# Editing a minibinder against an HTH LytTR-type domain-containing protein

The target was an HTH LytTR-type domain-containing protein from Methanobacteriaceae.

Target sequence: MKVNLFVSRDIEEPYADIHTNELTDNITKAMSILESDDSNDMLAVKKGSDIALLEFNDVYMFRVEDKQVKVYTENSEYLVKKPLYQVEESLTSDFVRISKTTIVNLKKVERVAPSLRGMMFIQLKNGLKDNISRKYLPDFKQALDL

Starting binder sequence: MEEALENLLFNMEFALELADKGADEKYLLEFGRQALSGAINGFREKHGYGDTEMVELIERVYRAYMVELRAKIKAHQ

The two are predicted to dock like this:
Amino acid sequence: MKVNLFVSRDIEEPYADIHTNELTDNITKAMSILESDDSNDMLAVKKGSDIALLEFNDVYMFRVEDKQVKVYTENSEYLVKKPLYQVEESLTSDFVRISKTTIVNLKKVERVAPSLRGMMFIQLKNGLKDNISRKYLPDFKQALDL
Amino acid sequence: MEEALENLLFNMEFALELADKGADEKYLLEFGRQALSGAINGFREKHGYGDTEMVELIERVYRAYMVELRAKIKAHQ
Repeated sequence: MKVNLFVSRDIEEPYADIHTNELTDNITKAMSILESDDSNDMLAVKKGSDIALLEFNDVYMFRVEDKQVKVYTENSEYLVKKPLYQVEESLTSDFVRISKTTIVNLKKVERVAPSLRGMMFIQLKNGLKDNISRKYLPDFKQALDL
Repeated sequence: MEEALENLLFNMEFALELADKGADEKYLLEFGRQALSGAINGFREKHGYGDTEMVELIERVYRAYMVELRAKIKAHQ
């Protein structure tokens, strides 16, 4: 497919015209990317009986506790009614899985240190912490560009 | 390989990579010290205090890594 780009200050609102003889999966994905300014930044969660919307940028950690996925922000916790692997599929590269039970927001990391038992742990800026398992350490390093 | 030694290796290799990225000297030296104490603590919790040869090996590996870590720290000063 040929793609032409025109940039001008005379354009008040960006637009795209796609001319095709059939709608392909790649074109559908491109349309979703171009339309998705706002909705990819939000996560629906539960606190008690209430439903709330969180911005992903406010999330510190996801952790499986008692077979439920908990979502932690700076000062609050919520539930997500999905298994952790489905949550992981919807996350940006700002998030990395550090164990079977835990995903962290890299923008919220304060430090990484050896634990008292010789494993590696991560501490978040709000004091939350958990261990990085050996299976996930390569992915964690790659996410830190190491 | 003994689990405690593997943990030490993972922690010390991570510290070396952070040193290559210019991480703070005080942080890196403390990271190394904690990696050693954690490895020894983890080993003793699992196996008790009777195997001094493995603890000595852990300490020797640690000292070798600390030579390299200090060299990398100095290279960024």

All structures and effects on binding described here were computed rather than measured, and they may be mistaken.

## Round 1

E6Q left predicted binding about the same. Glu6, in the binder's first helix, had packed against the target's Arg134 and formed a salt bridge with it. Glutamine, similar in size but neutral, kept the packing without the bridge, which suggested that this charge pair contributed little. The edit was not kept.

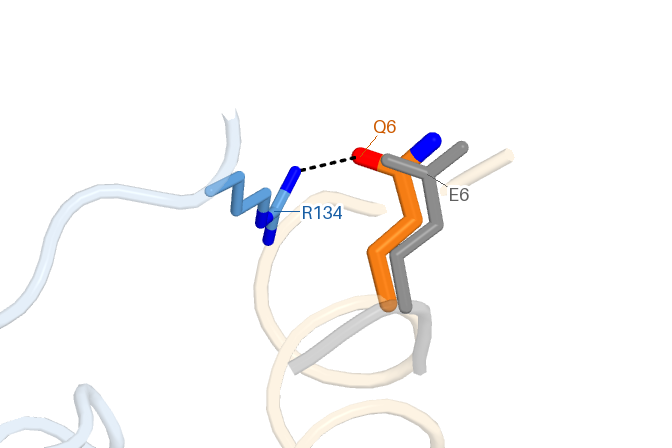
E6Q beside the target's Arg134, with the old side chain in gray, the new one in orange and target residues in blue. Each close-up shows one of several predicted models, with close polar atoms joined by dashes; the text counts only contacts that most of the models share.

## Round 2

With E17D+A39V, computed binding was essentially unchanged. In the first helix, the shorter Asp17 retained the salt bridge to the target's Lys141, but packed against target Leu146 instead of that lysine. In the second helix, Val39 rested on the target's Gly118, which alanine had only grazed. The binder's Glu45 meanwhile stopped packing against target Arg117. Gains and losses may have cancelled, and neither edit was carried forward.

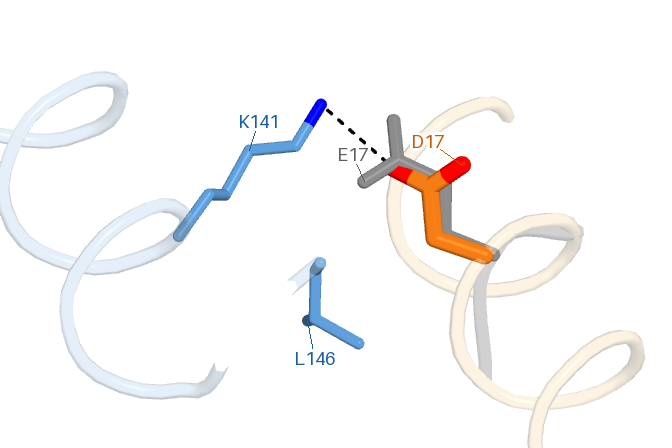
E17D with the target's Lys141 and Leu146.

## Round 3

E6V+A39G was predicted to improve binding. Val6 still packed against the target's Arg134 but could not pair with its charge, and the binder's Glu3, a turn away, picked up a salt bridge to that arginine. Gly39, like the alanine before it, scarcely reached target Gly118. Because the edits came together, the gain could not be assigned to either. This variant became the parent sequence.

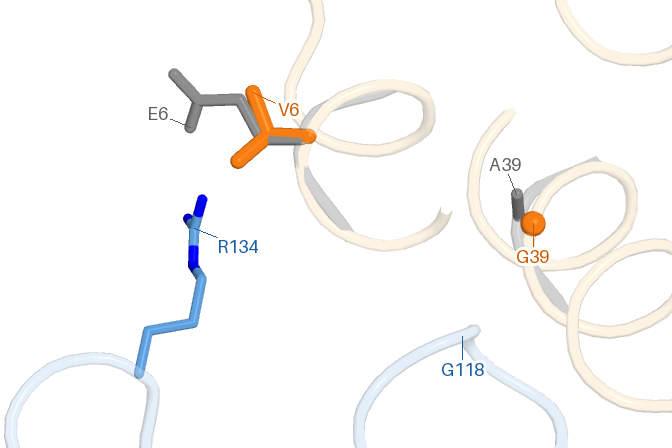
E6V+A39G with the target's Gly118 and Arg134.

## Round 4

Computed binding went down sharply with E45F. Glu45, in the binder's second helix, had lain against the target's Arg117 and formed a salt bridge with it. Phenylalanine replaced that acid with a bulky neutral ring, and the variant could not be placed reliably on the target. Losing the charge pair was a plausible cause, though the added bulk could also have mattered. Glu45 stayed.

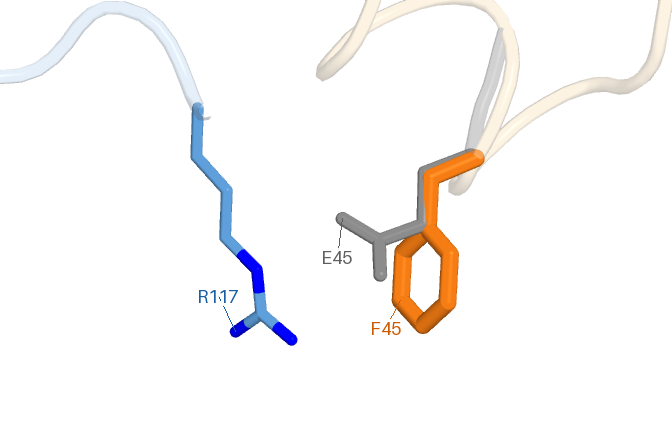
E45F laid onto the parent sequence's pose, beside the target's Arg117.

## Round 5

The F31I+G38S variant was expected to be a much weaker binder, and no dependable complex emerged. In the parent sequence's second helix, Phe31 covered the target's Val112, Ala113 and Pro114, while Gly38 made a backbone-to-backbone hydrogen bond with target Gly118. Isoleucine lacks the ring's reach and flat face, and serine added a side chain where the backbones met. Either could have been responsible, and both were discarded.

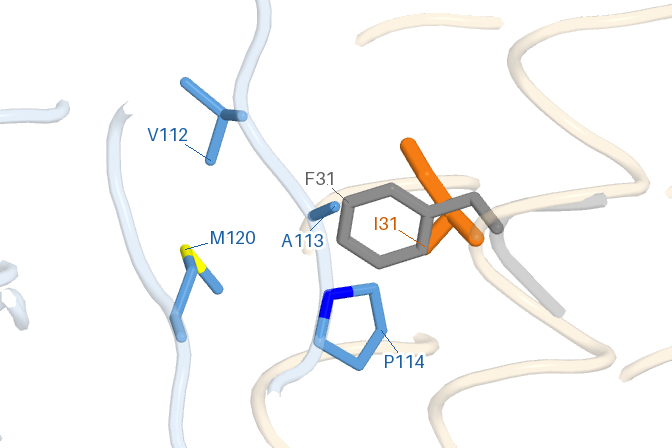
F31I laid onto the parent sequence's pose, with the target's Val112, Ala113, Pro114 and Met120.

## Round 6

E17D, this time alone, was predicted to impair binding severely. As in round 2, the binder's Asp17 held the salt bridge to the target's Lys141 and traded packing on that lysine for packing on target Leu146. These contacts did not explain why the outcome differed so much, although the binder now differed at positions 6 and 39. The parent sequence kept Glu17.

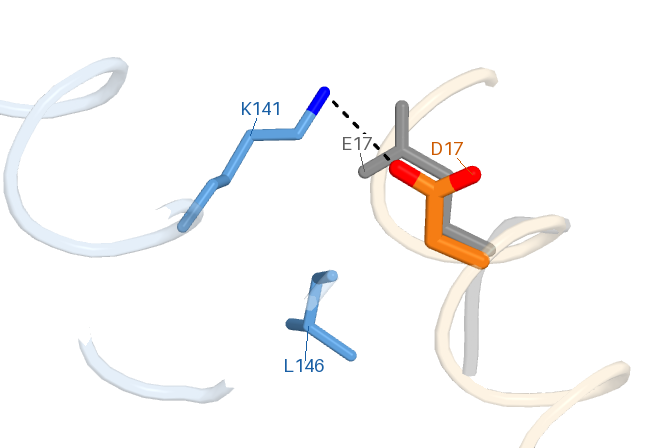
E17D alongside the target's Lys141 and Leu146.

## Round 7

G38Y made little difference to predicted binding, although it rearranged the contacts. The backbone hydrogen bond from the binder's Gly38 to target Gly118 disappeared, and the tyrosine lay across the target's Pro114, Ser115 and Leu116. The binder's Asn7 and Asn11 shifted from target Gly118 to Met119, which binder Phe10 now touched too, and binder Glu3 lost its salt bridge to target Arg134. The new packing apparently made up for what was lost, but the edit was not adopted.

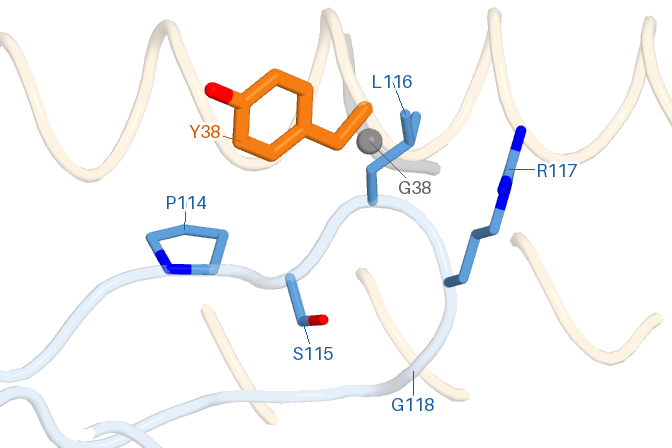
G38Y with the target's Pro114, Ser115, Leu116, Arg117 and Gly118.

## Round 8

Predicted binding was far weaker after F31M, with no trustworthy binding pose. Methionine is hydrophobic, but its flexible chain offers less flat surface than the ring that the binder's Phe31 had laid over target Val112, Ala113 and Pro114. Hydrophobicity alone therefore seemed insufficient here, and the change at this position could have accounted for round 5 by itself. Phe31 was retained.

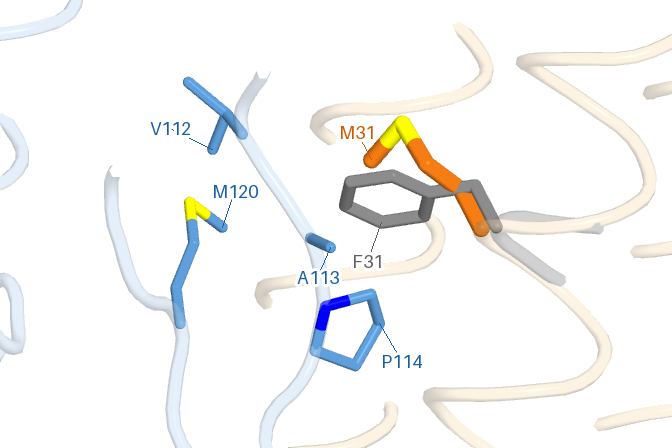
F31M overlaid on the parent sequence's pose, with the target's Val112, Ala113, Pro114 and Met120.

## Round 9

With V6D, computed binding went down. The binder's Asp6 formed a salt bridge with the target's Arg134, but valine's packing against that residue was lost, as was the bridge from binder Glu3. Glutamate, glutamine and valine had all packed on the arginine, so that contact appeared to matter more than charge at position 6. The edit was dropped.

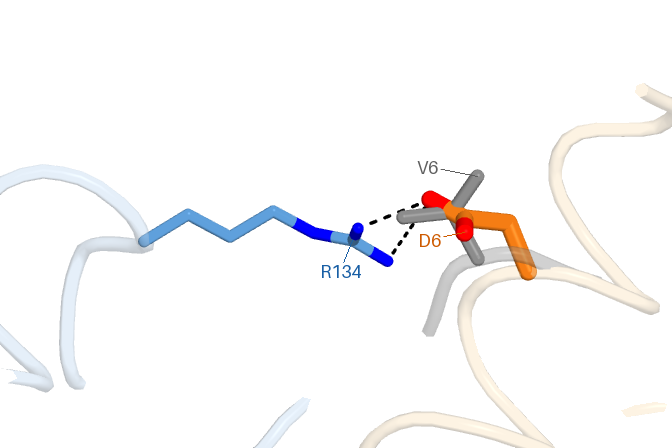
V6D next to the target's Arg134.

## Round 10

F14Y+A35F was predicted to impair binding greatly, and the position of the binder became uncertain. Phe14, in the binder's first helix, had sat among the target's Val112, Met120, Phe140, Lys141 and Leu146. Ala35, in the second, had fitted against target Pro114. Tyrosine may have pushed a hydroxyl into a largely hydrophobic pocket, or phenylalanine may have crowded the proline. The two effects could not be separated, and neither edit was kept.

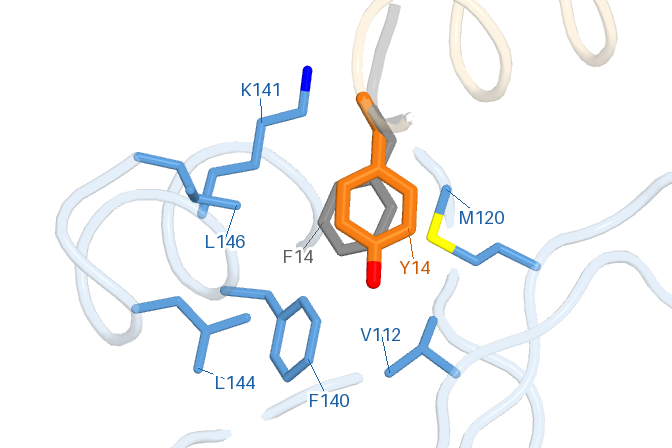
F14Y laid onto the parent sequence's pose, among the target's Val112, Met120, Phe140, Lys141, Leu144 and Leu146.

## Round 11

Y27M gave what was expected to be a weaker binder. Tyr27, in the binder's second helix, had hydrogen-bonded to the backbone of the target's Val112. Methionine has no hydroxyl to do this and found no lasting contact with the target. The salt bridge between binder Lys21 and target Asp145 also vanished, suggesting that the tyrosine helped to seat this end of the binder. Tyr27 remained.

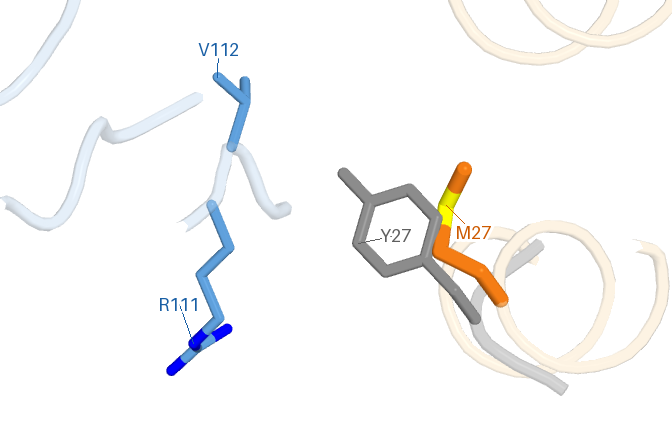
Y27M near the target's Arg111 and Val112.

## Round 12

Computed binding went down steeply with F31Y, and the variant had no well-defined placement. Tyrosine preserved the ring with which the binder's Phe31 had covered target Val112, Ala113 and Pro114, adding only a hydroxyl. Taken with the isoleucine and methionine variants, this suggested a close-fitting site that suited an aromatic ring but could not accommodate a polar tip. The parent sequence was unchanged.

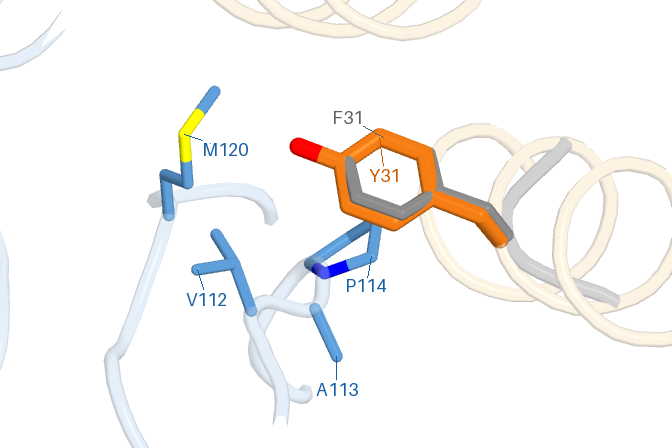
F31Y placed on the parent sequence's pose, with the target's Val112, Ala113, Pro114 and Met120.

## Round 13

For K21R+Y27D, predicted binding was much weaker, and no credible complex was obtained. The binder's Lys21 had engaged the target's Asp145 through a salt bridge and a backbone hydrogen bond, while packing on target Leu146. Arginine kept the charge but changed its geometry. Aspartate was probably too short to replace the bond from binder Tyr27 to target Val112. Since losing that tyrosine had already proved costly, Arg21 could not be judged separately. Both edits were set aside.

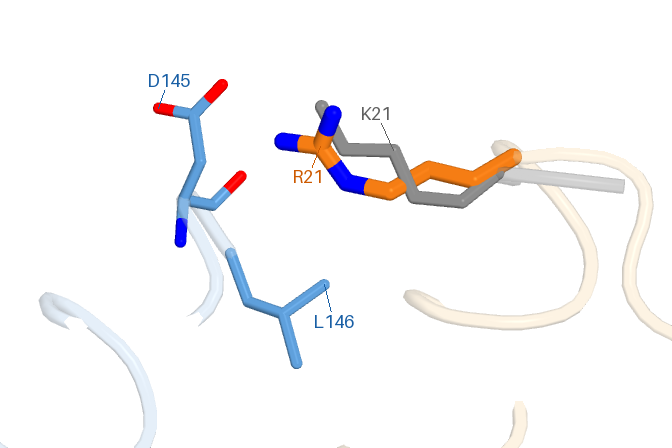
K21R laid onto the parent sequence's pose, by the target's Asp145 and Leu146.

## Round 14

Computed binding went up with Q34L. Gln34, in the binder's second helix, had packed against the target's Pro114, and leucine did the same. The partner was unchanged, so the gain probably came from setting a nonpolar side chain against the proline ring in place of a polar amide. Leucine also favors helices, which may have helped. Q34L joined the parent sequence.

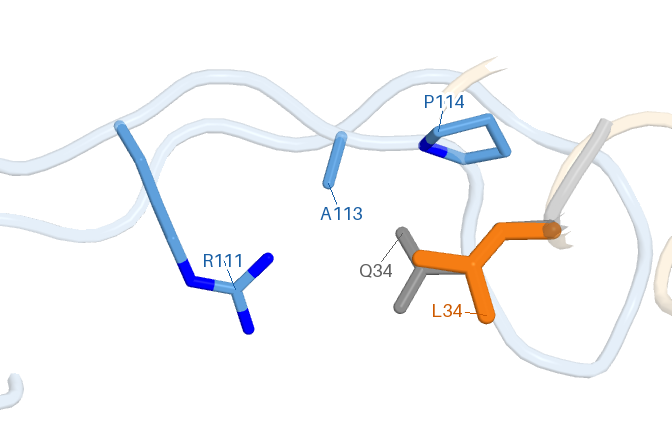
Q34L with the target's Arg111, Ala113 and Pro114.

## Round 15

The N11R+F14R variant was expected to be a far weaker binder and could not be positioned with any certainty. The binder's Asn11 had packed on target Pro114 and hydrogen-bonded to the backbone of target Gly118, while binder Phe14 had filled the pocket around target Met120 and Phe140. Long, charged side chains were probably a poor match for these close quarters, particularly near the target's Lys141, though neither edit was tested alone. Both were rejected.

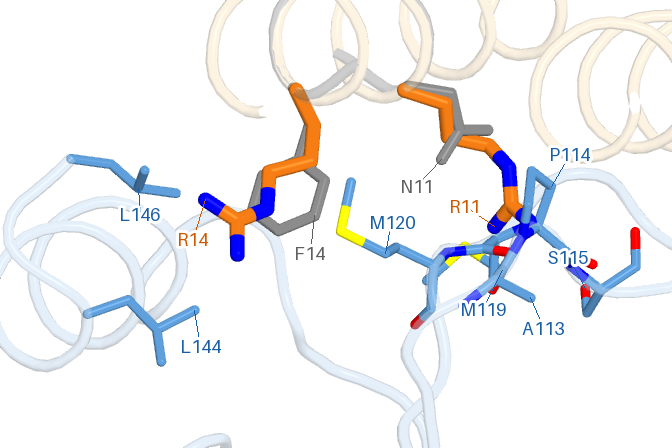
N11R+F14R laid onto the parent sequence's pose, with the target's Ala113, Pro114, Ser115, Met119, Met120, Leu144 and Leu146.

## Round 16

Predicted binding held roughly steady with F14M. The binder's Met14 reached the target's Met120, Phe140, Lys141 and Leu146, as phenylalanine had, and lost the contact with target Val112. Unlike position 31, this site apparently accepted a flexible hydrophobic chain in place of a ring. With no gain, the parent sequence kept Phe14.

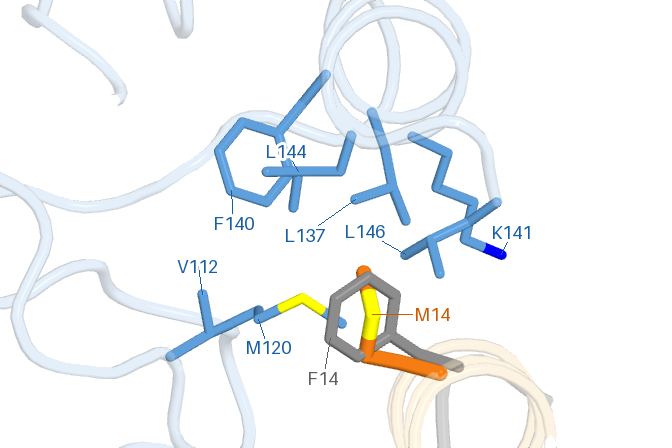
F14M among the target's Val112, Met120, Leu137, Phe140, Lys141, Leu144 and Leu146.

## Round 17

Predicted binding was stronger with F10D. Phe10, in the binder's first helix, had packed on the target's Arg134 and Leu137. Aspartate kept the leucine contact and formed a salt bridge with the arginine. Elsewhere, binder Phe14 gained contact with target Leu144, binder Glu17 with target Leu146, and binder Asn41 hydrogen-bonded to the backbone of target Leu116. The smaller, complementary side chain may have let the whole binder settle more snugly. F10D was carried into the parent sequence.

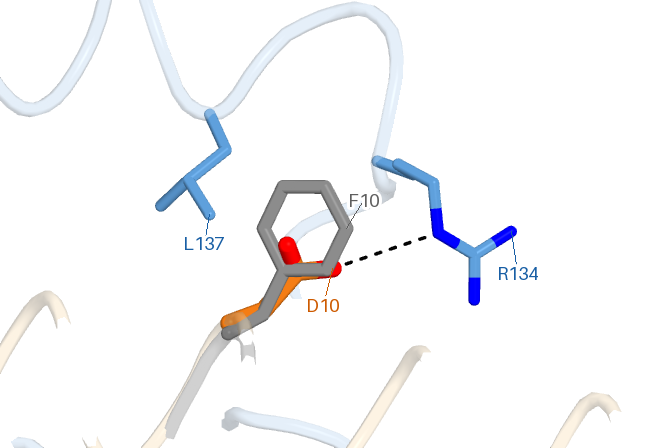
F10D with the target's Arg134 and Leu137.

## Round 18

V6E had no appreciable effect on computed binding. The restored Glu6 packed on the target's Arg134 and added a salt bridge, but binder Glu17 lost its contact with target Leu146, and binder Asn41 its bond to target Leu116. With binder Asp10 already paired to the arginine, another acid may have had little to offer. Valine was thus not essential in this background, but the edit was not kept.

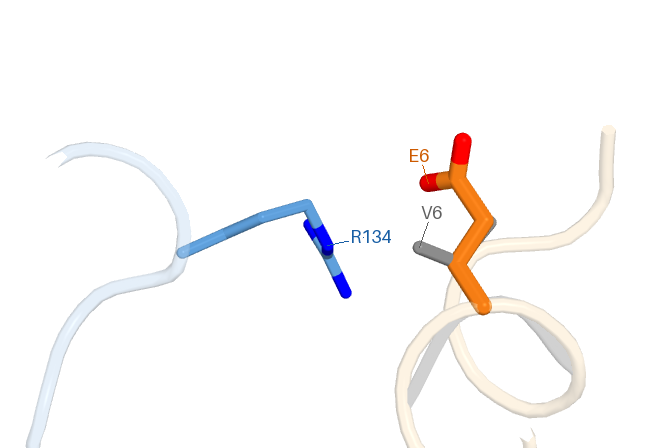
V6E beside the target's Arg134.

## The final design and what the target wants

The best design was the one from round 17, carrying E6V+F10D+Q34L+A39G. It was expected to be a much stronger binder than the starting sequence, and its interface was predicted with confidence.

Final binder sequence: MEEALVNLLDNMEFALELADKGADEKYLLEFGRLALSGGINGFREKHGYGDTEMVELIERVYRAYMVELRAKIKAHQ

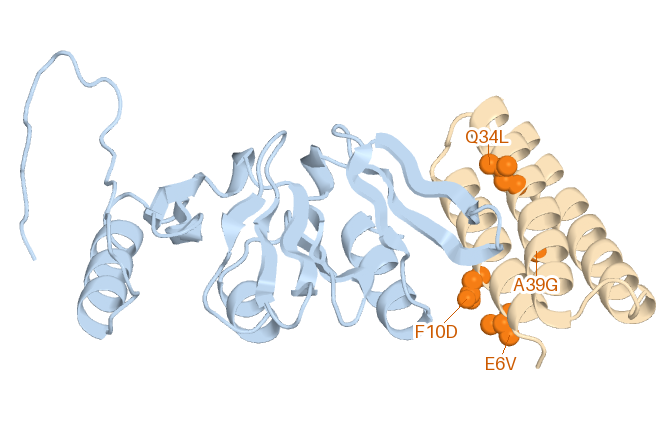
The whole final complex, with the target in pale blue, the binder in pale orange and the side chains that differ from the start as orange spheres.

The predictions favored a hydrophobic center spanning the binder's first two helices. Position 14 suited phenylalanine or methionine in the pocket around the target's Met120, Phe140 and Leu146. Position 31 was stricter, and of the residues tried only phenylalanine served against target Val112, Ala113 and Pro114. Leucine was preferred to glutamine at position 34, also against that proline, with the small Ala35 alongside it on the binder.

Around this center, the predictions favored well-placed polar partners: binder Asp10 for target Arg134, Glu17 for Lys141, Glu45 for Arg117, and Tyr27 for the backbone of Val112. The binder's Asn11 and Lys21 held the target's Gly118 and Asp145, but were changed only alongside other edits. Position 6 did best with a side chain that packed on target Arg134, charged or not, and position 38 accepted either glycine or tyrosine.

The predictions argued against replacing the binder's Phe31, removing its Tyr27, putting a neutral ring at position 45, or using aspartate at position 6 or, in at least one background, position 17. Paired edits that placed polar groups at position 14 also fared badly. A salt bridge alone was no guarantee of better predicted binding: aspartate paired with the same target arginine from positions 6 and 10, and it helped only from position 10.